The target was a short-chain dehydrogenase/reductase (SDR) from Alphaproteobacteria, possibly a single domain of it: MPREQKRVLITGAGSGIGRALAIEAANLGMSVAICGRRKSALEATGDLIDARRRPLVISADITIAADRRRIADHIRDKWGALDVLVNNAGVIAGGPLEHVHDDALDRIFQTNVIGPIALTRDLMPLLAVARPSRIVNIGSVFGDIPYPGFSVYSASKFAMRGFSIALRRECERNGISVTYAAPRATKTDAADAFADLIVRSRMQLESPDRVAERIWRAVINGDDSVYPSGPERIYILIQRTFPRLIDWALRRQALSSAG

The starting binder was a nanobody (VHH): QVQLVESGGGMVQPGGSLRLSCAASGFTSSFYIMSWVRRAPGKGPEWVSDIAGVFGTTWYADSVKGRFTISRDNAKNTLYLQMNSLKPEDTALYYCARVRVTASGKYVHWGQGTQVTVSS

Predicted complex (target, then binder):
């Protein structure tokens, strides 16, 4: 029989995919804790969930060491263990490289890479108590297919993919598994940041609810990775084996938008 | 074509037992919150019990706790409500419901209901 409860912490849960993941986790019967920088956004997520299943709300910035300690202390005090960690917090940034100022560069890497890695390290003792347990790292298709105008963002998502693969191998025999999810742009506020790219590339947006459902089904099935069901799977294979075909396709895309 | 078909209602004396069934079709019930809700004569709907998702966590209204048990048979895609120690105030039309909460709203699909009558 499955465990009666699974205890999950979801970062970046105040909006978008993180919010949808928290709601779906509650639908699945999990005990949910959510964290993010804005308490009001987290409470709005909690308000969408029935009072009987209302998540624990932890207002915290994962880039701050004291806040990461406070997260770990809260989970330890409340549950004593953690079955699933979902690293979803992140910032999306675009634009020409020459316009990326040092504070933005630092913020992107602190939020998308360093914070999640440090939080995972700090929560490892709690994950170990709950074995078998799982870490779910929310990346992006841009962690597989770099795109012009998103070089720094792509770099941060490639880092998280590499971290996920290496950590999975490191923890394989210790009862801690790792799932890497690479969603495409969604119909949230993040999609507004990608608006020009969406028009030029004819990118299809995905509902955060559908992304969350796919990720949780993969987690329940024990999958190592979750990719969109569209042509991105083929493009990822091409990028890994014949990257010059992607270069050619992007040049065509740029030429057709020059009219 | 989501369908929920309740059965197992009837008349029973106080202290008796009944088991309600809800046959689900058109979806996999273990990925949703499944609920029993009842409506007594002259009253609005009253939530009775939930069973959630793959992990099967259950909740009960205080009025039925200890007497009713919700369960699910995933192979048959069927939800059950075992009702023991029935009281006249349990008399109601009992509905099975599929509940899905999303960021854009709460979506509920109802069955037609099955009547339970507890008479002394």
């Amino acid at each position: 029989m499955p465990r009666e409860q699974k205890r999950v912490l979801i970062t970046g849960a105040g909006s978008g995919i993180g919010r949808a993941l928290a709601i779906e986790a509650a639908n699945l019967g999990m005990s949910v804790a959510i964290c993010g920088r804005r308490k009001s956004a987290l409470e709005a997520t909690g308000d969408l969930i029935d009072a009987r299943r209302r998540p624990l709300v932890i207002s915290a910035d994962i880039t701050i060491a004291a806040d990461r300690r406070r997260i770990a202390d809260h989970i330890r005090d409340k549950w004593g263990a953690l079955d699933v960690l979902v690293n979803n917090a992140g910032v999306i940034a675009g634009g020409p490289l020459e316009h990326v100022h040092d504070d933005a560069l630092d913020r992107i890497f602190q939020t998308n890479v360093i914070g999640p890695i440090a939080l995972t390290r700090d929560l490892m003792p709690l994950l170990a108590v709950a074995r078998p347990s799982r870490i779910v790292n929310i990346g992006s298709v841009f962690g597989d297919i770099p795109y012009p105008g998103f070089s720094v963002y792509s770099a941060s998502k490639f880092a998280m993919r590499g971290f996920s693969i290496a950590l999975r191998r490191e923890c394989e025999r210790n009862g801690i598994s790792v799932t890497y999810a690479a969603p495409r742009a969604t119909k949230t506020d993040a999609a507004d940041a990608f608006a020009d790219l969406i028009v030029r590339s004819r990118m299809q947006l995905e509902s955060p609810d559908r992304v969350a459902e796919r990720i949780w089904r993969a987690v329940i099935n024990g999958d190592d990775s979750v990719y969109p069901s569209g042509p991105e799977r083929i493009y990822i294979l091409i990028q890994r084996t014949f990257p010059r075909l992607i270069d050619w396709a992007l040049r065509r895309q740029a030429l057709s938008s020059a009219g | 074509q989501v369908q929920l078909v309740e059965s197992g209602g009837g008349m029973v004396q106080p202290g008796g037992s009944l088991r309600l069934s809800c046959a689900a079709s058109g979806f996999t019930s273990s990925f949703y919150i499944m609920s029993w809700v009842r409506r007594a004569p002259g009253k609005g709907p009253e939530w009775v019990s939930d069973i959630a998702g793959v992990f099967g966590t259950t909740w009960y209204a205080d009025s039925v706790k200890g007497r009713f048990t919700i369960s699910r048979d995933n192979a048959k895609n069927t939800l059950y409500l075992q009702m023991n120690s029935l009281k006249p105030e349990d008399t109601a039309l009992y509905y099975c419901a599929r509940v899905r909460v999303t960021a854009s709203g709460k979506y509920v699909h109802w069955g037609q209901g099955t009547q339970v009558t507890v008479s002394s």

Residues were numbered sequentially along each chain, not by an antibody scheme. The site comprised target helices bearing Ile23 to Leu28 and Asp209 to Ile220, strand residue Lys6, and loops around Gly29 and Arg52. The binder's CDR2 formed backbone hydrogen bonds with Asn27 and Leu28, CDR1 rested on Arg217, and CDR3 reached the acidic Glu24, Asp209 and Glu213. All structures and outcomes were computed predictions, and none was measured in a laboratory.

The first variant was Ala52Thr/Val99Leu/Val101Arg. Binder Ala52 had grazed target Ala26 to Gly29, Val99 had no lasting contact, and Val101 had touched Ile23 while its backbone bonded to Asn27. The variant was predicted to bind far worse than the start and could not be placed reliably. Arginine may have suited the nonpolar Ile23 contact poorly, but its effect was not isolated.

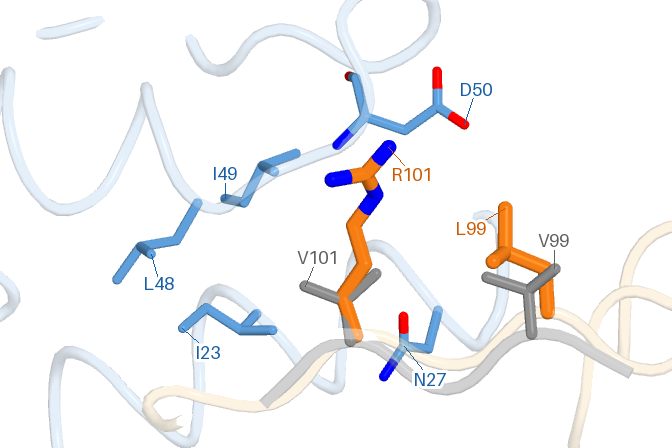
Val101Arg and Val99Leu are shown near target Ile23, Asn27 and Asp50, with old side chains gray, new ones orange and target residues blue. In every panel, a dashed line is a polar contact in that particular model; the text goes by what most predictions agree on, which may be fewer bonds.

Thr57Ile changed a CDR2 residue that had hydrogen bonded to the backbone of target Gly29. Predicted affinity was lower, and the binding geometry was uncertain. Isoleucine replaces the hydroxyl with nonpolar bulk, which may have fitted badly beside the target backbone.

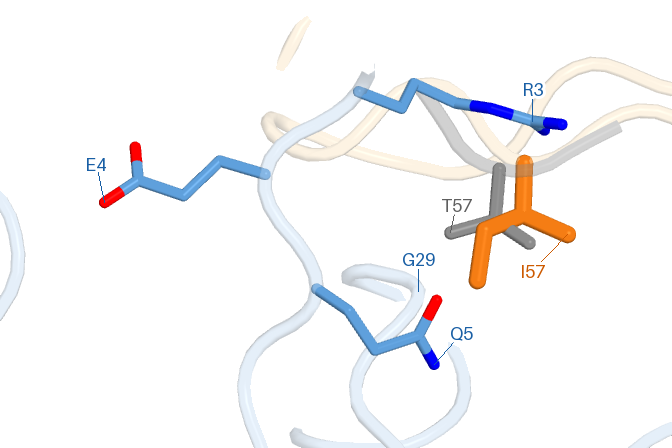
Thr57Ile is shown with target Arg3, Glu4, Gln5 and Gly29.

In CDR3, Arg100Met replaced the salt-bridge partner of target Glu24 and Glu213. The variant greatly underperformed in silico and yielded no dependable complex. A neutral side chain cannot pair with these carboxylates, so the charged link between the two helices was probably an anchor.

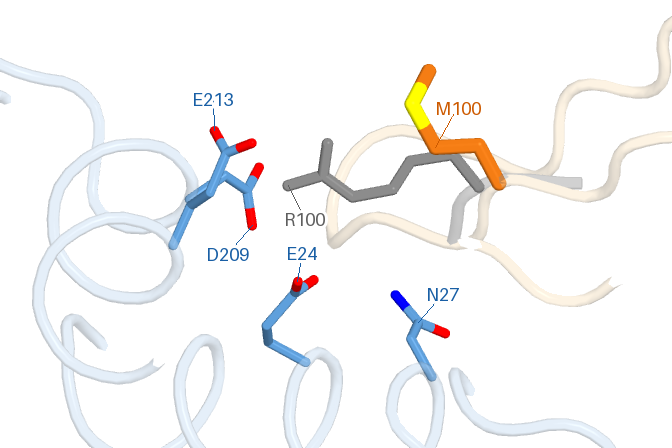
Arg100Met is shown with target Glu24, Asn27, Asp209 and Glu213.

Ala103Val altered a CDR3 residue whose backbone had bonded to target Asp209. It was predicted to stabilize the complex and became the running best. Valine kept that bond and settled against Arg19, Ala20 and Asp209, suggesting that its extra methyl groups covered surface that alanine had left open.

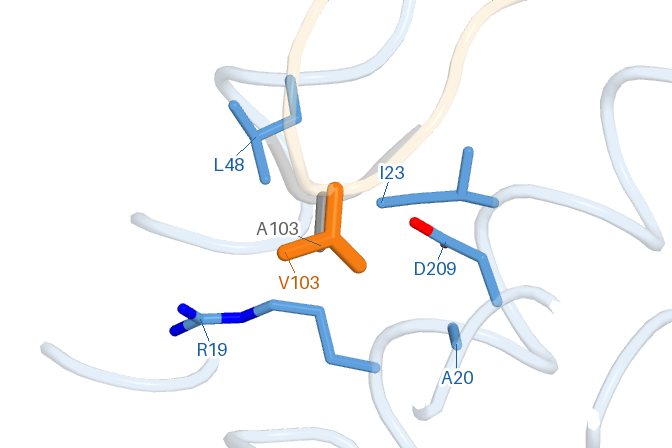
Ala103Val is shown with target Arg19, Ala20 and Asp209.

Ala52Ile/Thr57His/Val101Thr was built on that design, in which binder Ala52 skimmed target Ala26 to Gly29, Thr57 bonded to Gly29, and Val101 met Ile23 and Asn27. It was a far poorer predicted binder, with no trustworthy placement. Crowding in CDR2 or added polarity beside Ile23 could have been responsible.

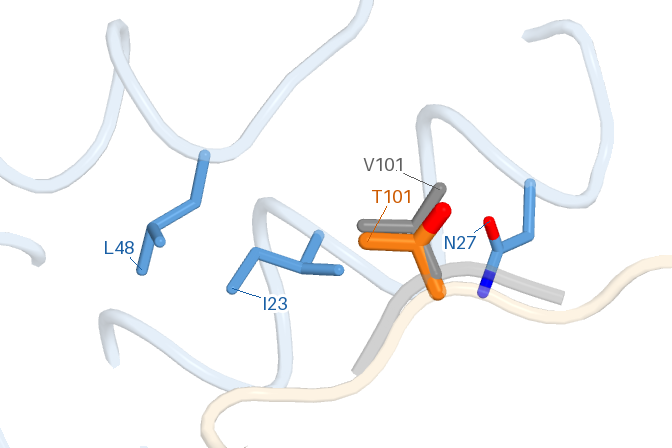
Val101Thr is shown with target Ile23, Asn27 and Leu48.

Phe31Pro/Asp50Glu/Thr57Ala changed the binder residues that had contacted, respectively, target Arg217, the Arg52 and Arg53 pair, and Gly29. Predicted affinity was much lower. Glu50 retained both salt bridges, Pro31 touched Leu28, Ala57 touched Gln5, and binder Tyr32 gained contacts with Glu24 and Asn27. However, binder residues 53 to 55 lost their backbone bonds to Asn27 and Leu28. That disruption likely mattered, though it could not be traced to one substitution.

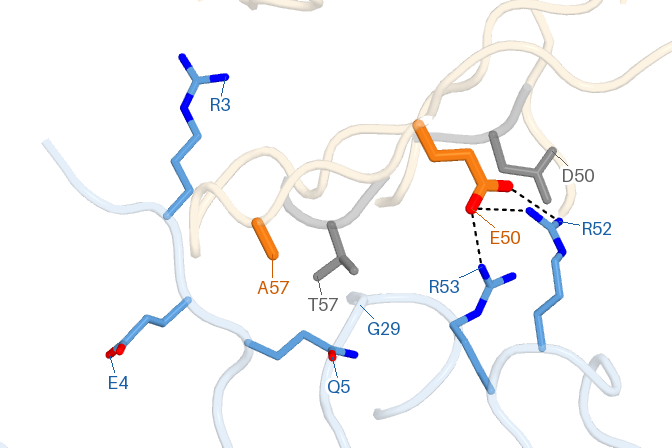
Thr57Ala and Asp50Glu are shown with target Gln5, Gly29, Arg52 and Arg53.

Next came Ala52Pro/Val101Tyr/Tyr107Pro. Binder Ala52 had only brushed the target, Val101 had met Ile23 and Asn27, and Tyr107 had no persistent partner. The variant outperformed the running best in silico and replaced it. Pro52 lay against target Gly29 and Arg53, while Tyr101 kept the Asn27 bond and reached Ile49 and Asp50. Pro107 made no stable contact. Elsewhere, the Val54 backbone bonded to target Arg3, Phe55 took over the Ile220 contact from Val54, and Thr57 released Gly29. The tyrosine's longer reach was a plausible but unisolated source of the gain.

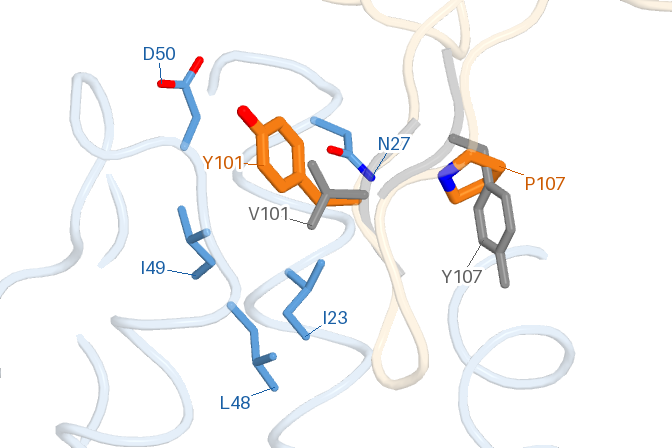
Val101Tyr and Tyr107Pro are shown with target Asn27, Ile49 and Asp50.

Pro52Ala restored alanine where proline had touched target Gly29 and Arg53. Predicted affinity was about the same, and the running best kept proline. Alanine made only glancing contacts, while binder Val54 regained Ile220. The preceding gain therefore probably owed more to Tyr101, Pro107 or both.

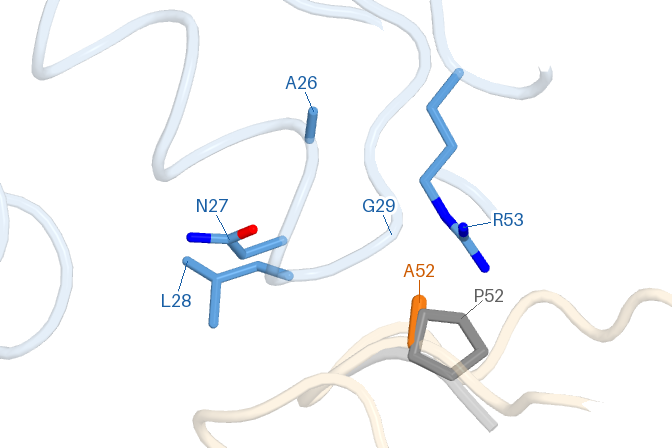
Pro52Ala is shown with target Ala26 to Gly29 and Arg53.

Val54Gln/Phe55Trp/Tyr101Val spanned CDR2 and CDR3. Binder Val54 had engaged target Arg3 and Leu28, Phe55 had nestled among Lys6, Leu28, Gly29, Met30 and Ile220, and Tyr101 had covered Ile49 and Asp50. The combination was predicted to destabilize the complex severely, and no reliable arrangement emerged. An oversized ring at 55, polarity at 54 or loss of the tyrosine could each have contributed.

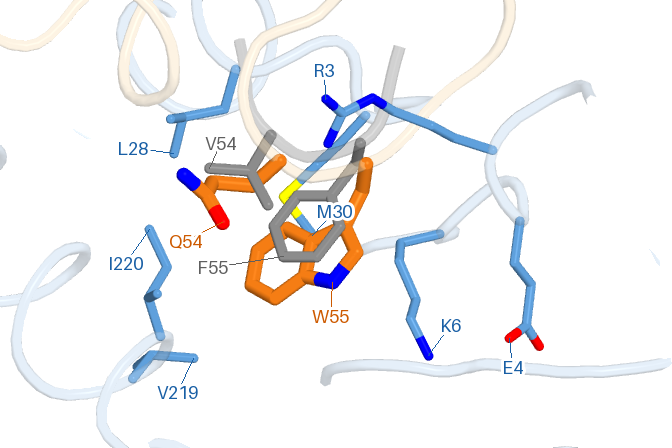
Phe55Trp and Val54Gln are shown with target Arg3, Lys6, Leu28, Met30 and Ile220.

Tyr101Asp changed only the residue lying on target Ile49 and Asp50. The variant was predicted to bind far worse, and its contacts could not be assigned with confidence. Aspartate presumably gave up the ring's packing while bringing a negative charge toward target Asp50.

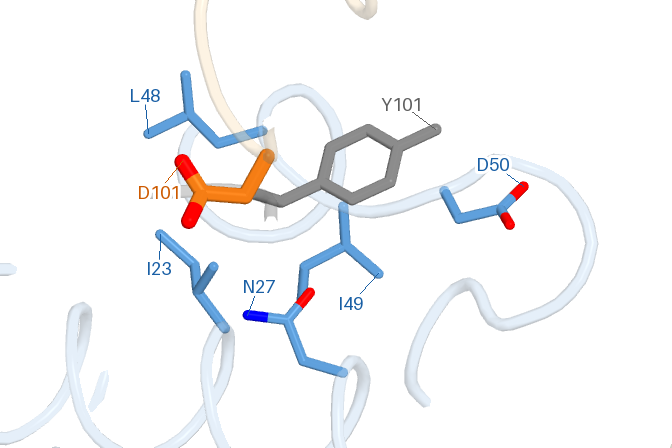
Tyr101Asp is laid onto the earlier design's pose beside target Asn27, Ile49 and Asp50.

Phe31Glu/Asp50Glu/Phe55Asn followed. Binder Phe31 had rested on target Leu28 and Arg217, binder Asp50 had paired with Arg52 close to the target's own Asp50, and Phe55 had occupied the patch around Met30. This variant underperformed by a wide margin in silico, leaving its position unresolved. Exchanging two aromatic rings for polar groups likely removed important packing, although the individual effects were not separated.

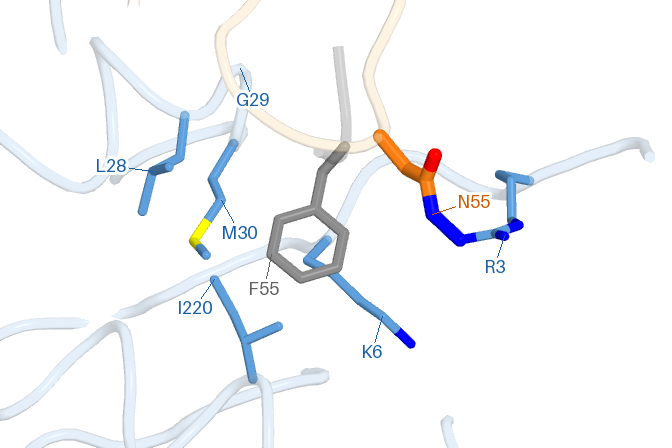
Phe55Asn is shown with target Lys6, Leu28, Met30 and Ile220.

Val54Ile enlarged a residue that had touched target Leu28 and made backbone bonds to it and Arg3. Predicted binding was essentially unchanged, so valine stayed. Isoleucine kept the Leu28 bond and reached Ile220 but lacked the Arg3 bond and Leu28 packing, apparently an even trade.

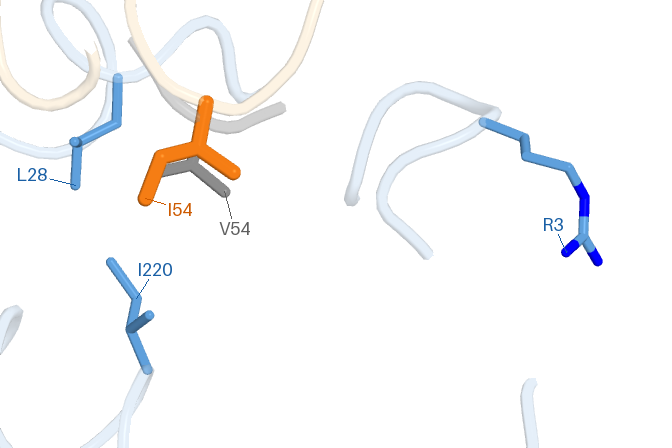
Val54Ile is shown with target Arg3, Leu28 and Ile220.

Tyr101Arg put a positive charge where the ring had met target Ile49 and Asp50. Predicted affinity fell sharply. Arginine kept the Asn27 backbone bond and touched Asp50, but formed no salt bridge and lost Ile49. Binder Pro52 lost its packing and Gly53 its bond to Asn27, while Tyr32 gained target Leu28 and Ile33 gained Gly29 and Arg53. With both charges faring badly, position 101 appeared to favor aromatic packing over electrostatic pairing.

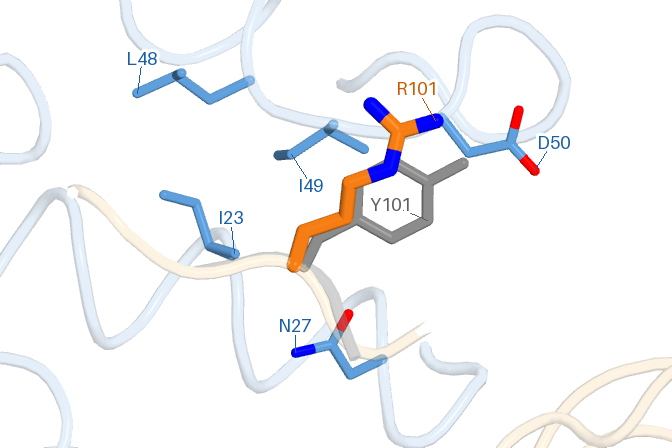
Tyr101Arg is shown with target Asn27, Ile49 and Asp50.

Thr102Tyr replaced a CDR3 residue in light contact with target Ile23, Leu48 and Asp209. The result was a much poorer predicted binder without a well-defined complex. The sparse original contacts did not explain this, although there may have been too little room for a ring.

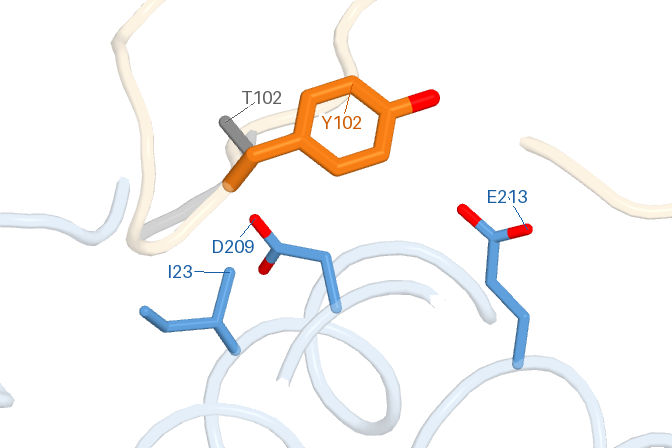
Thr102Tyr is shown with target Ile23, Asp209 and Glu213.

Gly56Ile added a side chain where CDR2 had passed lightly over target Arg3, Gln5 and Gly29. It was predicted to destabilize the complex greatly, and the binder could not be positioned with certainty. Glycine may have permitted a close approach or a backbone turn unavailable to isoleucine.

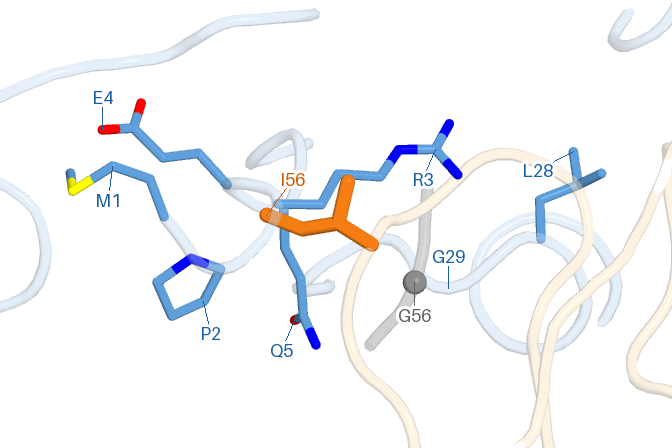
Gly56Ile is laid onto the earlier design's pose beside target Arg3, Gln5 and Gly29.

Val54Leu again changed the residue that engaged target Arg3 and Leu28. The variant was predicted to bind better and became the running best. Leucine kept both backbone bonds and touched Leu28 and Ile220 together, while binder Phe55 exchanged Ile220 for Glu4. Branching farther from the backbone probably let leucine span both nonpolar residues, which isoleucine had not done.

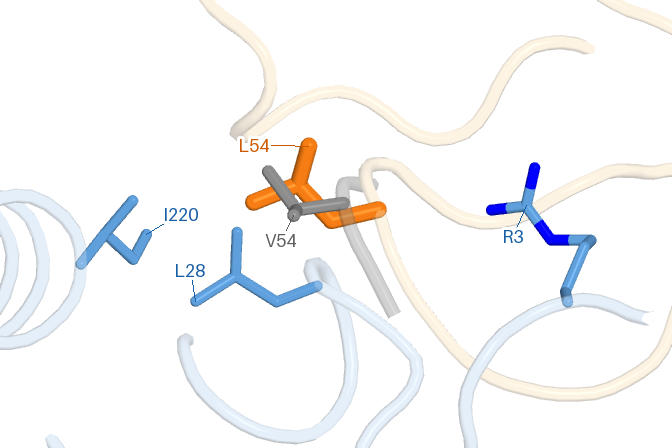
Val54Leu is shown with target Arg3, Leu28 and Ile220.

The overall best design, Ala52Pro/Val54Leu/Val101Tyr/Ala103Val/Tyr107Pro, had a confidently modelled interface and far higher predicted affinity than the start: QVQLVESGGGMVQPGGSLRLSCAASGFTSSFYIMSWVRRAPGKGPEWVSDIPGLFGTTWYADSVKGRFTISRDNAKNTLYLQMNSLKPEDTALYYCARVRYTVSGKPVHWGQGTQVTVSS

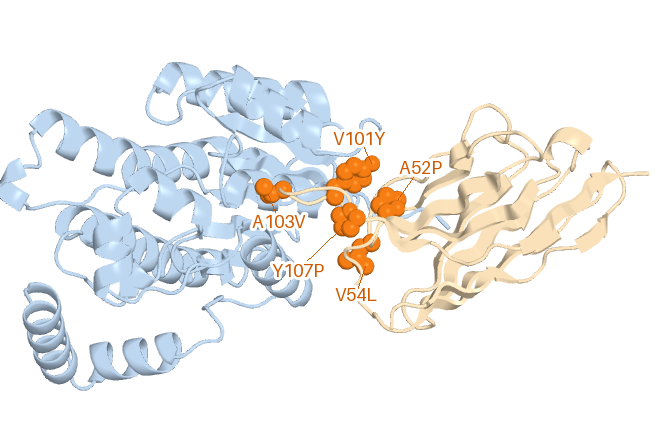
The whole final complex is shown with the target pale blue, the binder pale orange and side chains that differ from the start as orange spheres.

Overall, the predictions favored a binder whose CDR2 backbone, from residues 52 to 56, hydrogen bonded to target Arg3, Glu4, Asn27 and Leu28. Within that loop they favored leucine at 54 to span Leu28 and Ile220, and glycine at 56, while position 52 accepted proline or alanine. In CDR3 they favored arginine at 100 for target Glu24 and Glu213, tyrosine at 101 against Ile49 and Asp50, and a compact nonpolar valine at 103 beside Ala20 and Asp209. Binder Phe31 and Phe55 supplied aromatic packing, and binder Asp50 paired with target Arg52 and Arg53, although none of these was varied alone. The predictions disfavored removing the charge at 100, placing either charge at 101, and adding bulk at 56, 57 or 102, as well as combinations that replaced the phenylalanines or broke the CDR2 backbone bonds.